Substitutions in an antibody Fv against a NIPSNAP family protein

The target is a NIPSNAP family containing protein, possibly a single domain of it.

Target sequence: MKTIQLRTYTIVDGEFDAFLEWWKEWMPRVRAAAGFGIEFAYAVRESNQFVWAVSIEGDEAAFLELESTYMASEGRAEAFAGVPQRVAVSKVGFVEALA

Starting Fv, numbered sequentially along each chain: VH: QVQLVQSGAEVKKPGASVKLSCKASGFPFSSSNFSWVRQAPGQGLEWMGEIAIDLDATNYAQKFQGRVTITADTSTSTAYMELSSLRSEDTAVYYCARVKHIVVIVGGIIWYDYFDSWGQGTLVTVSS VL: DIQMTQSPSSLSASVGDKVTITCHASQGINNDLAWYQQKPGKAPKPLIYAASNLASGVPSRFSGGGSGADYTLTISSLQPEDFATYYCQQGYSDEFTFGQGTKVEIK

In silico complex, binder last:
């Protein structure tokens, strides 16, 4: 069973390229090290948005428990150390893949 | 079960600051978004801002920009709201509320947002 | 900012009456609208999300409708526990806003 979480960010004006550089440097490896897969990641420049999805093999309860562990991890702490806020709005929810 | 328990009532003088707390239990705190909403006596609800805890990302209503600070402490599962430069019109009950995001895929990706859990409220009285 | 305007501001009704409250947004909000019930001295309680979905534990006499910029909350047969103030709230923009409220009073 795969649980997938869709993440949609609106990026702070003028911070889009810096956000992408930070995301590419850190998120694939820190998420993978914590046990997450990344299903896709798209920069939607016309609307200043970043849309991506993370996944685990397991149910929603397992996903949320792993996310709690990830939030406390040294890898996550290192990735966010000294990083200014570049996401203005975040919407996150579970989705089902059909294709 | 989901619970949001807020700190006790406060009495402040104009020009002071107040910092309110909201302790969460019964759900994954670090994966949640929280808003602060206030209600002046006899008045309606007014959204002040939110925090996305997993990103430490805050978004404030323009009216409160520069006076409000929303923070969270994941080690204690507690969200905070600080309001500075208090005036008598800041007298209100202040609520914390968990933001629920619901995604629906019907010909596209659509998000719906609402406050699914609320704290009991904290009365802040600002008087000279 | 998206301004939310409720109508009426207050109403008096009897138990068993059908009650309809409207909420107008200053622009289309794509059904990202919620309704709350608030009783004196209590926190608001969610009733409806996504314009028409009942929140958990909400009786079926409550229903929501509308689209675009215009939405309704309907109570099909008013009960004694339904005398309260009702608020709409949009979540479509980055800054959430509420309507000014509709007080439903016993006649």
């Amino acid at each position: 069973m795969k649980t997938i979480q869709l993440r949609t960010y609106t990026i702070v004006d003028g911070e889009f390229d810096a956000f992408l550089e930070w995301w590419k440097e850190w998120m694939p490896r820190v998420r993978a090290a914590a046990g997450f897969g990344i299903e896709f990641a798209y920069a939607v420049r016309e609307s200043n948005q970043f849309v991506w999805a993370v996944s685990i093999e397991g149910d929603e309860a397992a996903f949320l428990e792993l996310e709690s562990t990830y939030m406390a991890s040294e890898g996550r702490a290192e990735a966010f150390a000294g990083v200014p806020q570049r996401v203005a709005v975040s919407k996150v929810g579970f989705v089902e893949a059909l294709a | 079960q989901v619970q949001l328990v807020q700190s006790g009532a406060e009495v402040k003088k104009p020009g002071a600051s107040v910092k309110l707390s909201c302790k969460a239990s019964g759900f994954p705190f670090s994966s949640s978004n929280f808003s602060w909403v206030r209600q002046a006596p006899g008045q309606g609800l007014e959204w002040m801002g939110e925090i996305a805890i997993d990103l430490d990302a805050t978004n404030y209503a323009q009216k409160f920009q520069g006076r409000v600070t929303i923070t969270a402490d994941t080690s204690t599962s507690t969200a905070y709201m600080e309001l500075s430069s208090l005036r008598s019109e800041d007298t209100a009950v202040y609520y914390c509320a968990r933001v629920k995001h619901i995604v629906v895929i019907v010909g596209g990706i659509i998000w719906y947002d609402y406050f699914d859990s609320w704290g009991q409220g904290t009365l802040v009285t600002v008087s000279s | 900012d998206i301004q939310m305007t409720q109508s009426p501001s207050s109403l008096s009704a009897s138990v068993g009456d059908k009650v309809t409250i409207t909420c107008h947004a200053s622009q289309g909000i794509n059904n990202d609208l919620a309704w709350y019930q608030q009783k004196p001295g209590k926190a608001p309680k969610p009733l409806i999300y996504a314009a028409s979905n009942l929140a958990s534990g909400v009786p079926s006499r409550f229903s929501g409708g509308g689209s675009g910029a215009d939405y309704t909350l309907t109570i099909s047969s008013l009960q004694p526990e339904d005398f309260a103030t009702y608020y709409c709230q949009q979540g479509y923009s980055d800054e959430f806003t509420f309507g000014q409220g509709t007080k439903v009073e016993i006649k």

All structures here are models, so read every binding effect as computed rather than measured.

Design 1. In silico, VH I109T should leave affinity about where it is. The CDR-H3 isoleucine rests against L6 on a target strand, and the smaller, more polar threonine only grazes it. That hydrophobic contact seems dispensable. The starting Fv remains the working design.

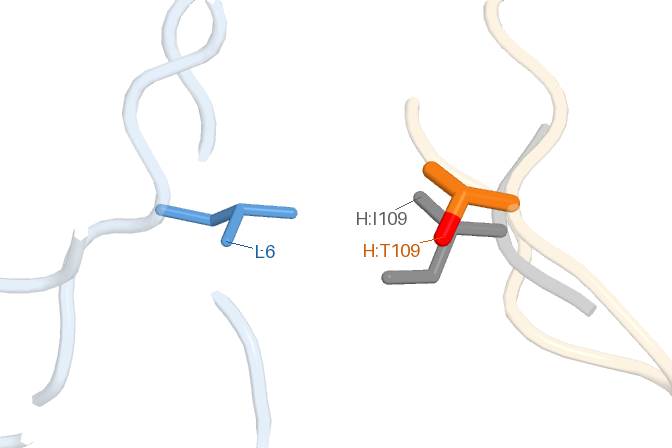
VH I109T beside target L6, with the old side chain gray, the new one orange and target residues blue. Here and below, any dashes link polar atoms that lie close in one sampled model; the text follows the consensus of the predictions, so the two can differ.

Design 2. The VH S31K form is predicted to grip the target far less tightly. This CDR-H1 serine sits at the edge of the target's helical L64 and E67. Lysine might seem a natural partner for E67, but the variant cannot be placed reliably on the target. The long side chain may simply lack room. It is dropped.

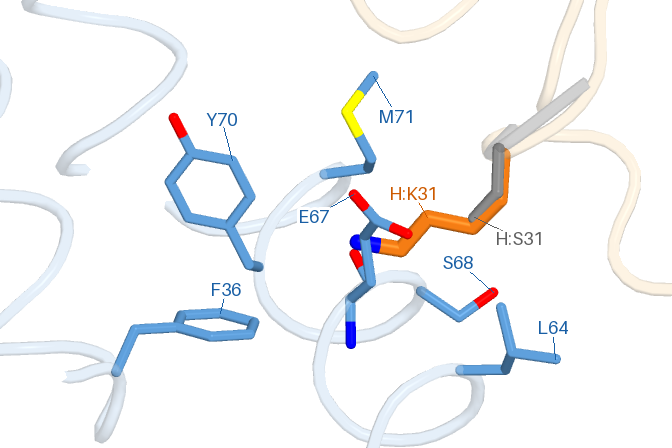
VH S31K overlaid on the working design's pose, near target L64, E67, S68 and M71.

Design 3. With VH S30A, S31D, I53Y and A57R together, predicted recognition is poorer than in the working design. Originally, VH S30 contacts target M71, VH S31 and I53 skim the helical surface, and VH A57 meets target Q85. The variant has no trustworthy pose. An aspartate near target E67, or the added bulk in CDR-H2, could be responsible, but the effects cannot be separated. None is kept.

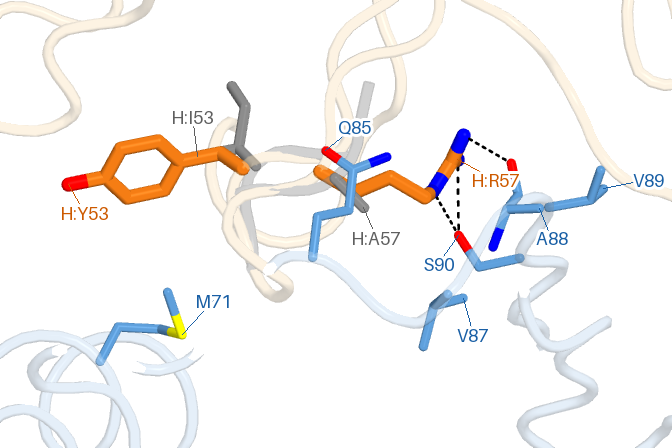
VH A57R and I53Y with target M71, Q85 and V87 to S90.

Design 4. For VH S30N, predicted affinity stays roughly level. Asparagine lies against target M71 as serine does, suggesting some tolerance at this CDR-H1 position. Elsewhere, a backbone hydrogen bond from VL G91 to target K91 disappears without evident cost. The working design is unchanged.

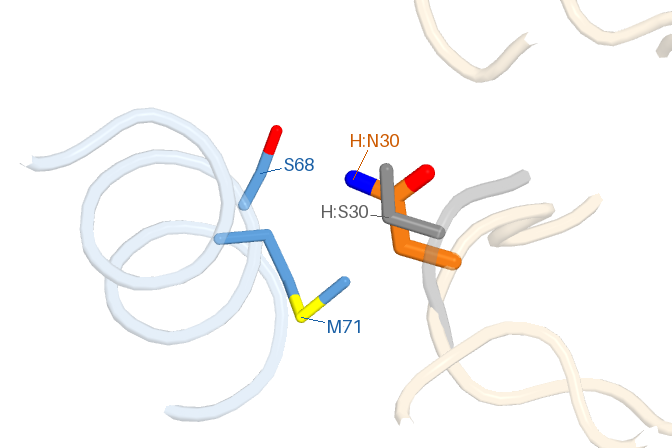
VH S30N near target S68 and M71.

Design 5. The computed outcome of VH P28F plus I109N is better engagement of the target. Phenylalanine keeps proline's contact with target L64 and offers that helix a broader hydrophobic face. VH N109 has no lasting contact, and VH S30 loses target M71. Since position 109 matters little in design 1, the ring is the likelier contributor, though it is not tested alone. The pair becomes part of the working design.

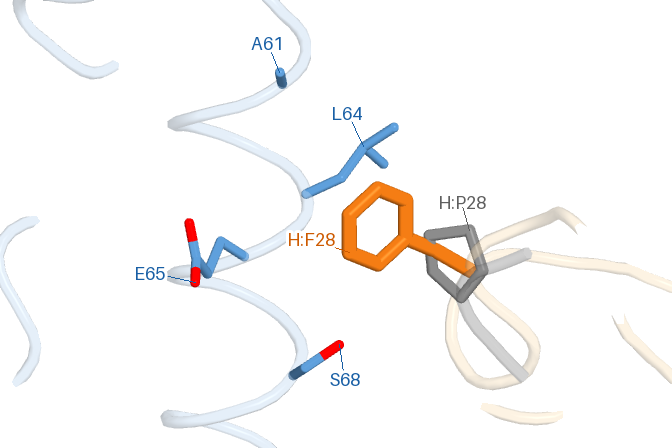
VH P28F with target A61, L64, E65 and S68.

Design 6. After VH W111T, the modelled interface is plausibly less stable. This CDR-H3 tryptophan spans target strand residues L6, T8, K91, V92 and G93, and hydrogen-bonds to T8. Threonine retains only K91. New contacts from VH S30, V103 and I110 apparently cannot replace the large ring, so tryptophan stays.

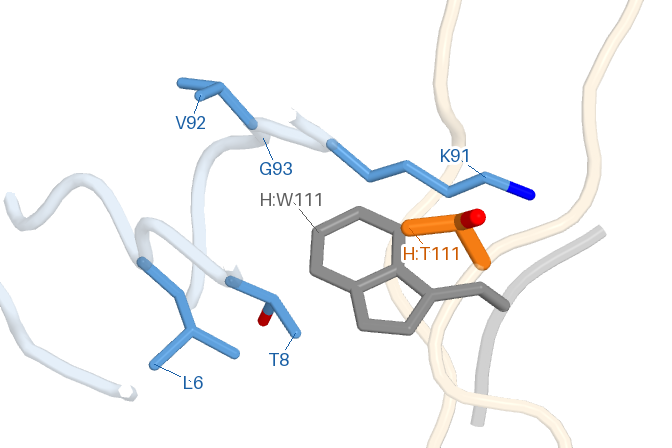
VH W111T with target L6, T8 and K91 to G93.

Design 7. In silico, VH D54E, A57P and T58I with VL D94N should lower affinity sharply. In the working design, VH D54 forms a salt bridge with target R7, VH A57 and T58 engage target Q85, and VL D94 touches target V89. No dependable pose emerges for the variant. Proline may distort CDR-H2, and isoleucine lacks threonine's hydrogen-bonding hydroxyl, but neither explanation is isolated. The set is discarded.

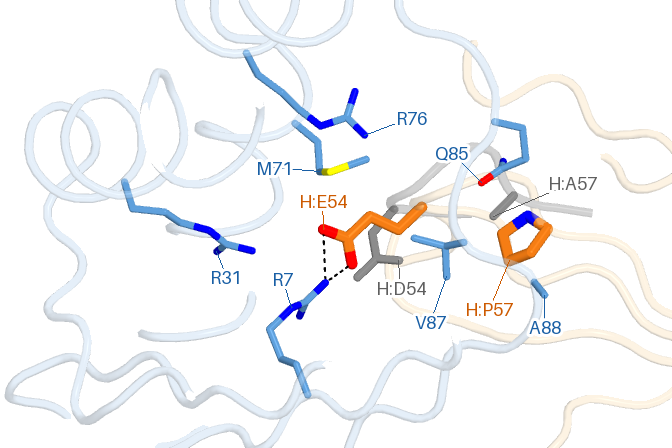
VH D54E and A57P with target R7, R31, R76, Q85 and V87.

Design 8. The VL G91K form is expected to hold the target about as tightly. The CDR-L3 glycine makes only slight contact with target K91, and lysine puts a second positive charge beside it. The contacts do not explain why this costs so little. Glycine is retained.

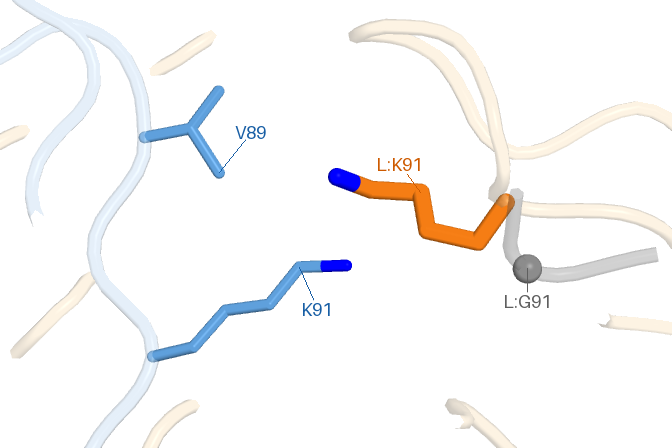
VL G91K near target V89 and K91.

Design 9. With VH D54E, N59W, H101Y and D113S, predicted recognition improves over the working design. The longer VH E54 forms salt bridges with both R7 and R31 of the target, where aspartate reaches only R7. It keeps the M71 contact and backbone hydrogen bond to R76, and still sits near the like-charged E67. VH W59 covers target V89 and S90, whereas asparagine only brushes that strand. VH Y101 preserves the contact with target K91, while VH S113 gives up a salt bridge to it. Hydrogen bonding to target Q85 shifts from VH T58 to backbone bonds involving VH L55 and D56, and VH F28 gains target S68. The extra salt bridge and aromatic surface are plausible causes, but credit belongs to the set, and all four carry forward.

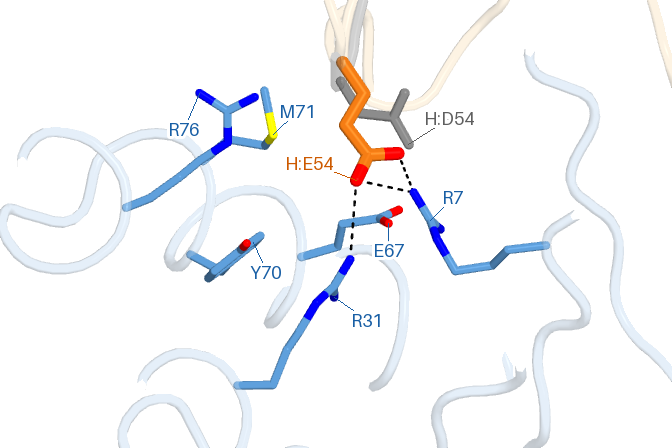
VH D54E with target R7, R31, E67, M71 and R76.

Design 10. For VH V103T, predicted affinity rises. The CDR-H3 valine sits against V95 in a target loop, while the similarly shaped threonine makes less contact. A hydroxyl may suit a partly exposed position, but the contacts do not account for the gain. Threonine joins the working design.

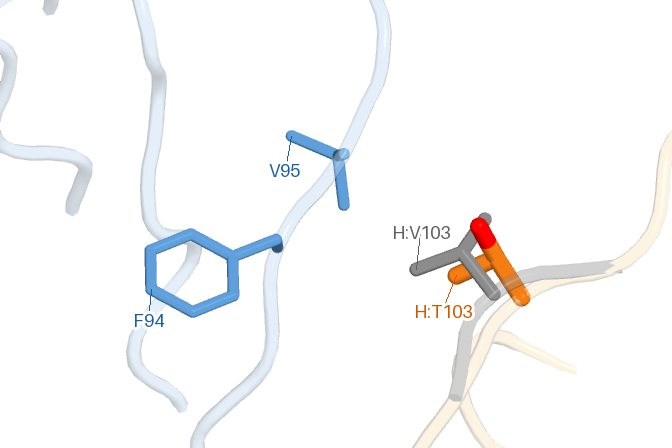
VH V103T near target F94 and V95.

Design 11. The computed outcome of VH T58M, W59L, T103V and W111L is a large loss of engagement. VH L59 hardly reaches target V89, and VH L111 keeps only target K91, losing the T8 hydrogen bond. Position 58 stays marginal, while VH V103 gains contact with target L6, G93 and V95. Shrinking both tryptophans probably costs coverage of the strands, and undoing design 10 may add to the loss. Nothing is kept.

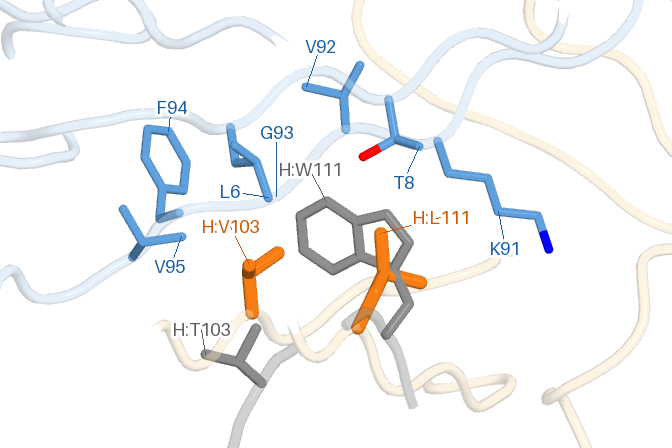
VH W111L and T103V with target L6, T8 and K91 to V95.

Design 12. After VH W111T, now on the updated working design, the predicted interface is again less stable. Threonine merely grazes target L6. Its neighbours find new partners, with VH I102 reaching target E96 and VH T103 contacting target L6 and bonding backbone to backbone with F94. Meanwhile, VH S31 loses a hydrogen bond to target E67. The rearrangement seems a poor substitute for the ring, and tryptophan remains.

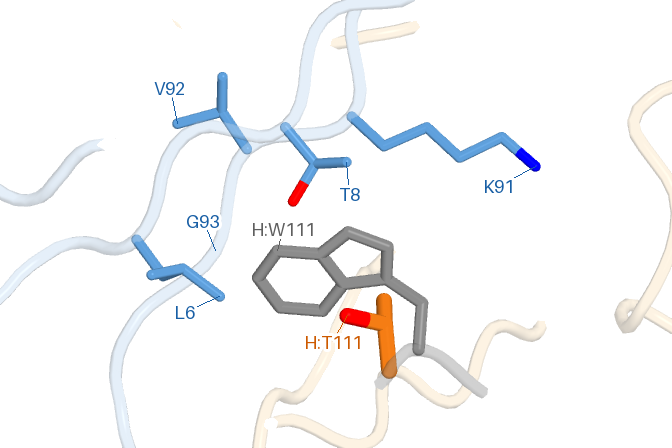
VH W111T with target L6, T8, K91, V92 and G93.

Design 13. In silico, VH F28R, S30M, E54L and Y101A should greatly lower affinity. The original residues contact target L64 and E65, M71, the R7 and R31 pair, and K91, respectively. The variant's placement is uncertain. Leucine cannot form glutamate's salt bridges and two aromatic rings are gone, so there are several possible causes. The working design stands.

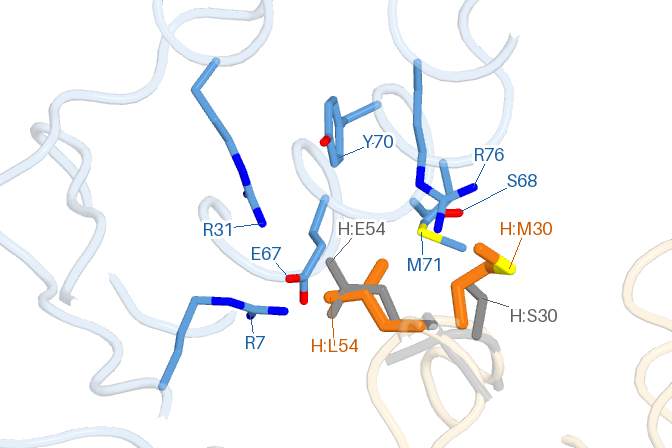
VH E54L and S30M overlaid on the working design's pose, near target R7, R31, M71 and R76.

Design 14. The VH S30A form is predicted to grip the target about as well. Alanine maintains the contact with target M71, so the serine hydroxyl appears unnecessary. This also makes S30A an unlikely sole cause of the loss in design 3. Serine stays.

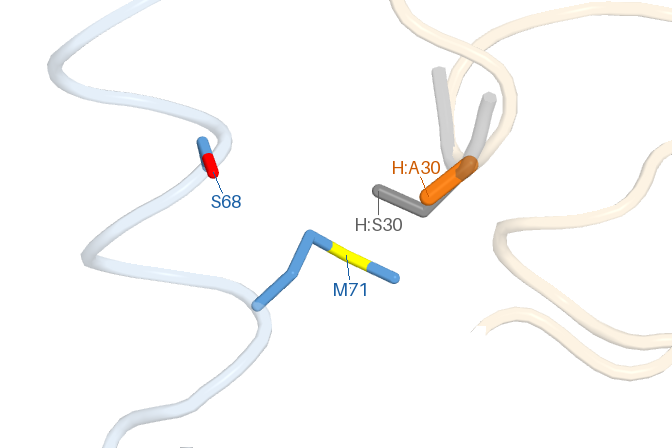
VH S30A beside target S68 and M71.

Design 15. With VH A52Q, Y101I, T103L and I110M, predicted recognition is far poorer. Of the original residues, VH Y101 lies against target K91, while the others lightly touch the target, VH A52 at S90, T103 at V95 and I110 at L6 and T8. The model settles on no reliable arrangement. Crowding near target S90 or loss of the tyrosine could contribute. The set is dropped.

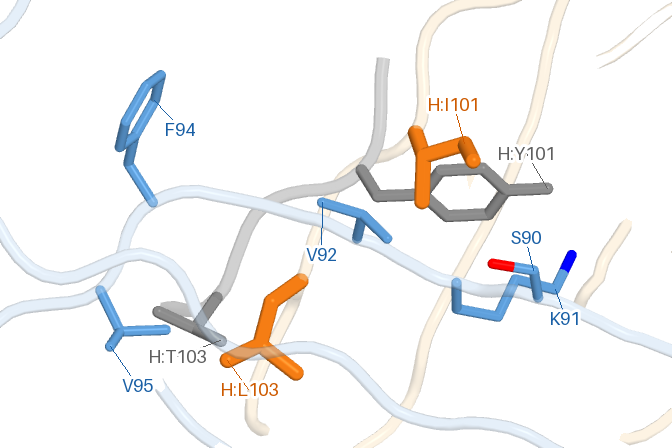
VH Y101I and T103L with target S90, K91, V92, F94 and V95.

Design 16. For VH S30A with W111T, predicted affinity falls. VH A30 now only skims target M71, and VH T111 trades the tryptophan's broad footprint for a faint contact with target L6. Added contacts from VH Y101, I102 and T103 do not make up the difference. Designs 12 and 14 test these substitutions separately and point to W111T as the cause. Neither is kept.

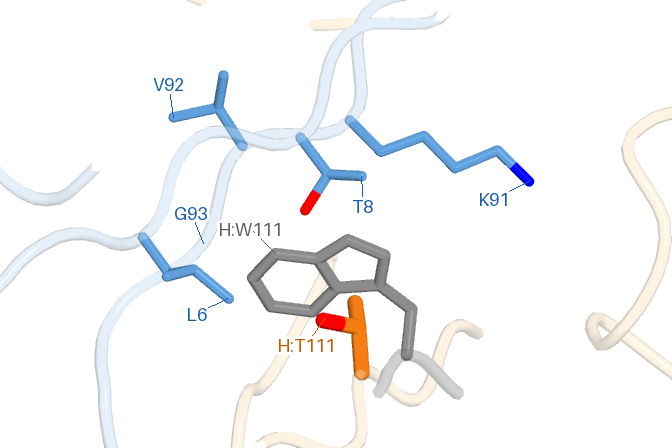
VH W111T near target L6, T8 and K91 to G93.

The best Fv overall is design 10, predicted to bind far better than the start, with a confidently modelled interface. It carries VH P28F, D54E, N59W, H101Y, V103T, I109N and D113S, and VL is unchanged.

Final sequence: VH: QVQLVQSGAEVKKPGASVKLSCKASGFFFSSSNFSWVRQAPGQGLEWMGEIAIELDATWYAQKFQGRVTITADTSTSTAYMELSSLRSEDTAVYYCARVKYITVIVGGNIWYSYFDSWGQGTLVTVSS VL: DIQMTQSPSSLSASVGDKVTITCHASQGINNDLAWYQQKPGKAPKPLIYAASNLASGVPSRFSGGGSGADYTLTISSLQPEDFATYYCQQGYSDEFTFGQGTKVEIK

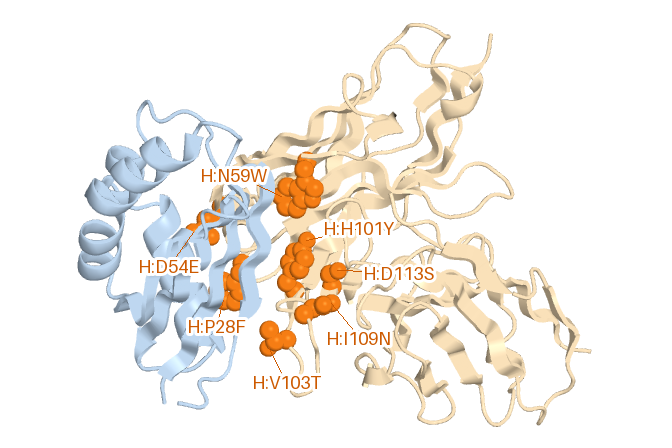
The whole final complex, with the target pale blue, the binder pale orange and side chains that differ from the start as orange spheres.

So what does this target want? The predictions most clearly favor tryptophan at VH 111, lying across target L6, T8 and K91 to G93 and hydrogen-bonding to T8. Threonine at VH 103 also has support from a single substitution, though the reason is unclear. On evidence from combined substitutions, they favor glutamate at VH 54 for target R7 and R31, and aromatic side chains at VH 28 for L64 and E65, VH 59 for V89 and S90, and VH 101 for K91.

The best model also relies on contacts never tested alone. VH L55 supplies a hydrophobic side chain to target Y9, F80 and V87, VH N33 hydrogen-bonds to the target S90 backbone, and VL D94 forms a salt bridge with target K91.

VH 30, VH 109 and VL 91 look tolerant of the residues tried. The predictions argue against shrinking VH W111, and against lysine at VH 31, where a small serine hydrogen-bonds to target E67. More tentatively, they disfavor removing the acid at VH 54, or adding bulk or proline at VH 52, 53 and 57.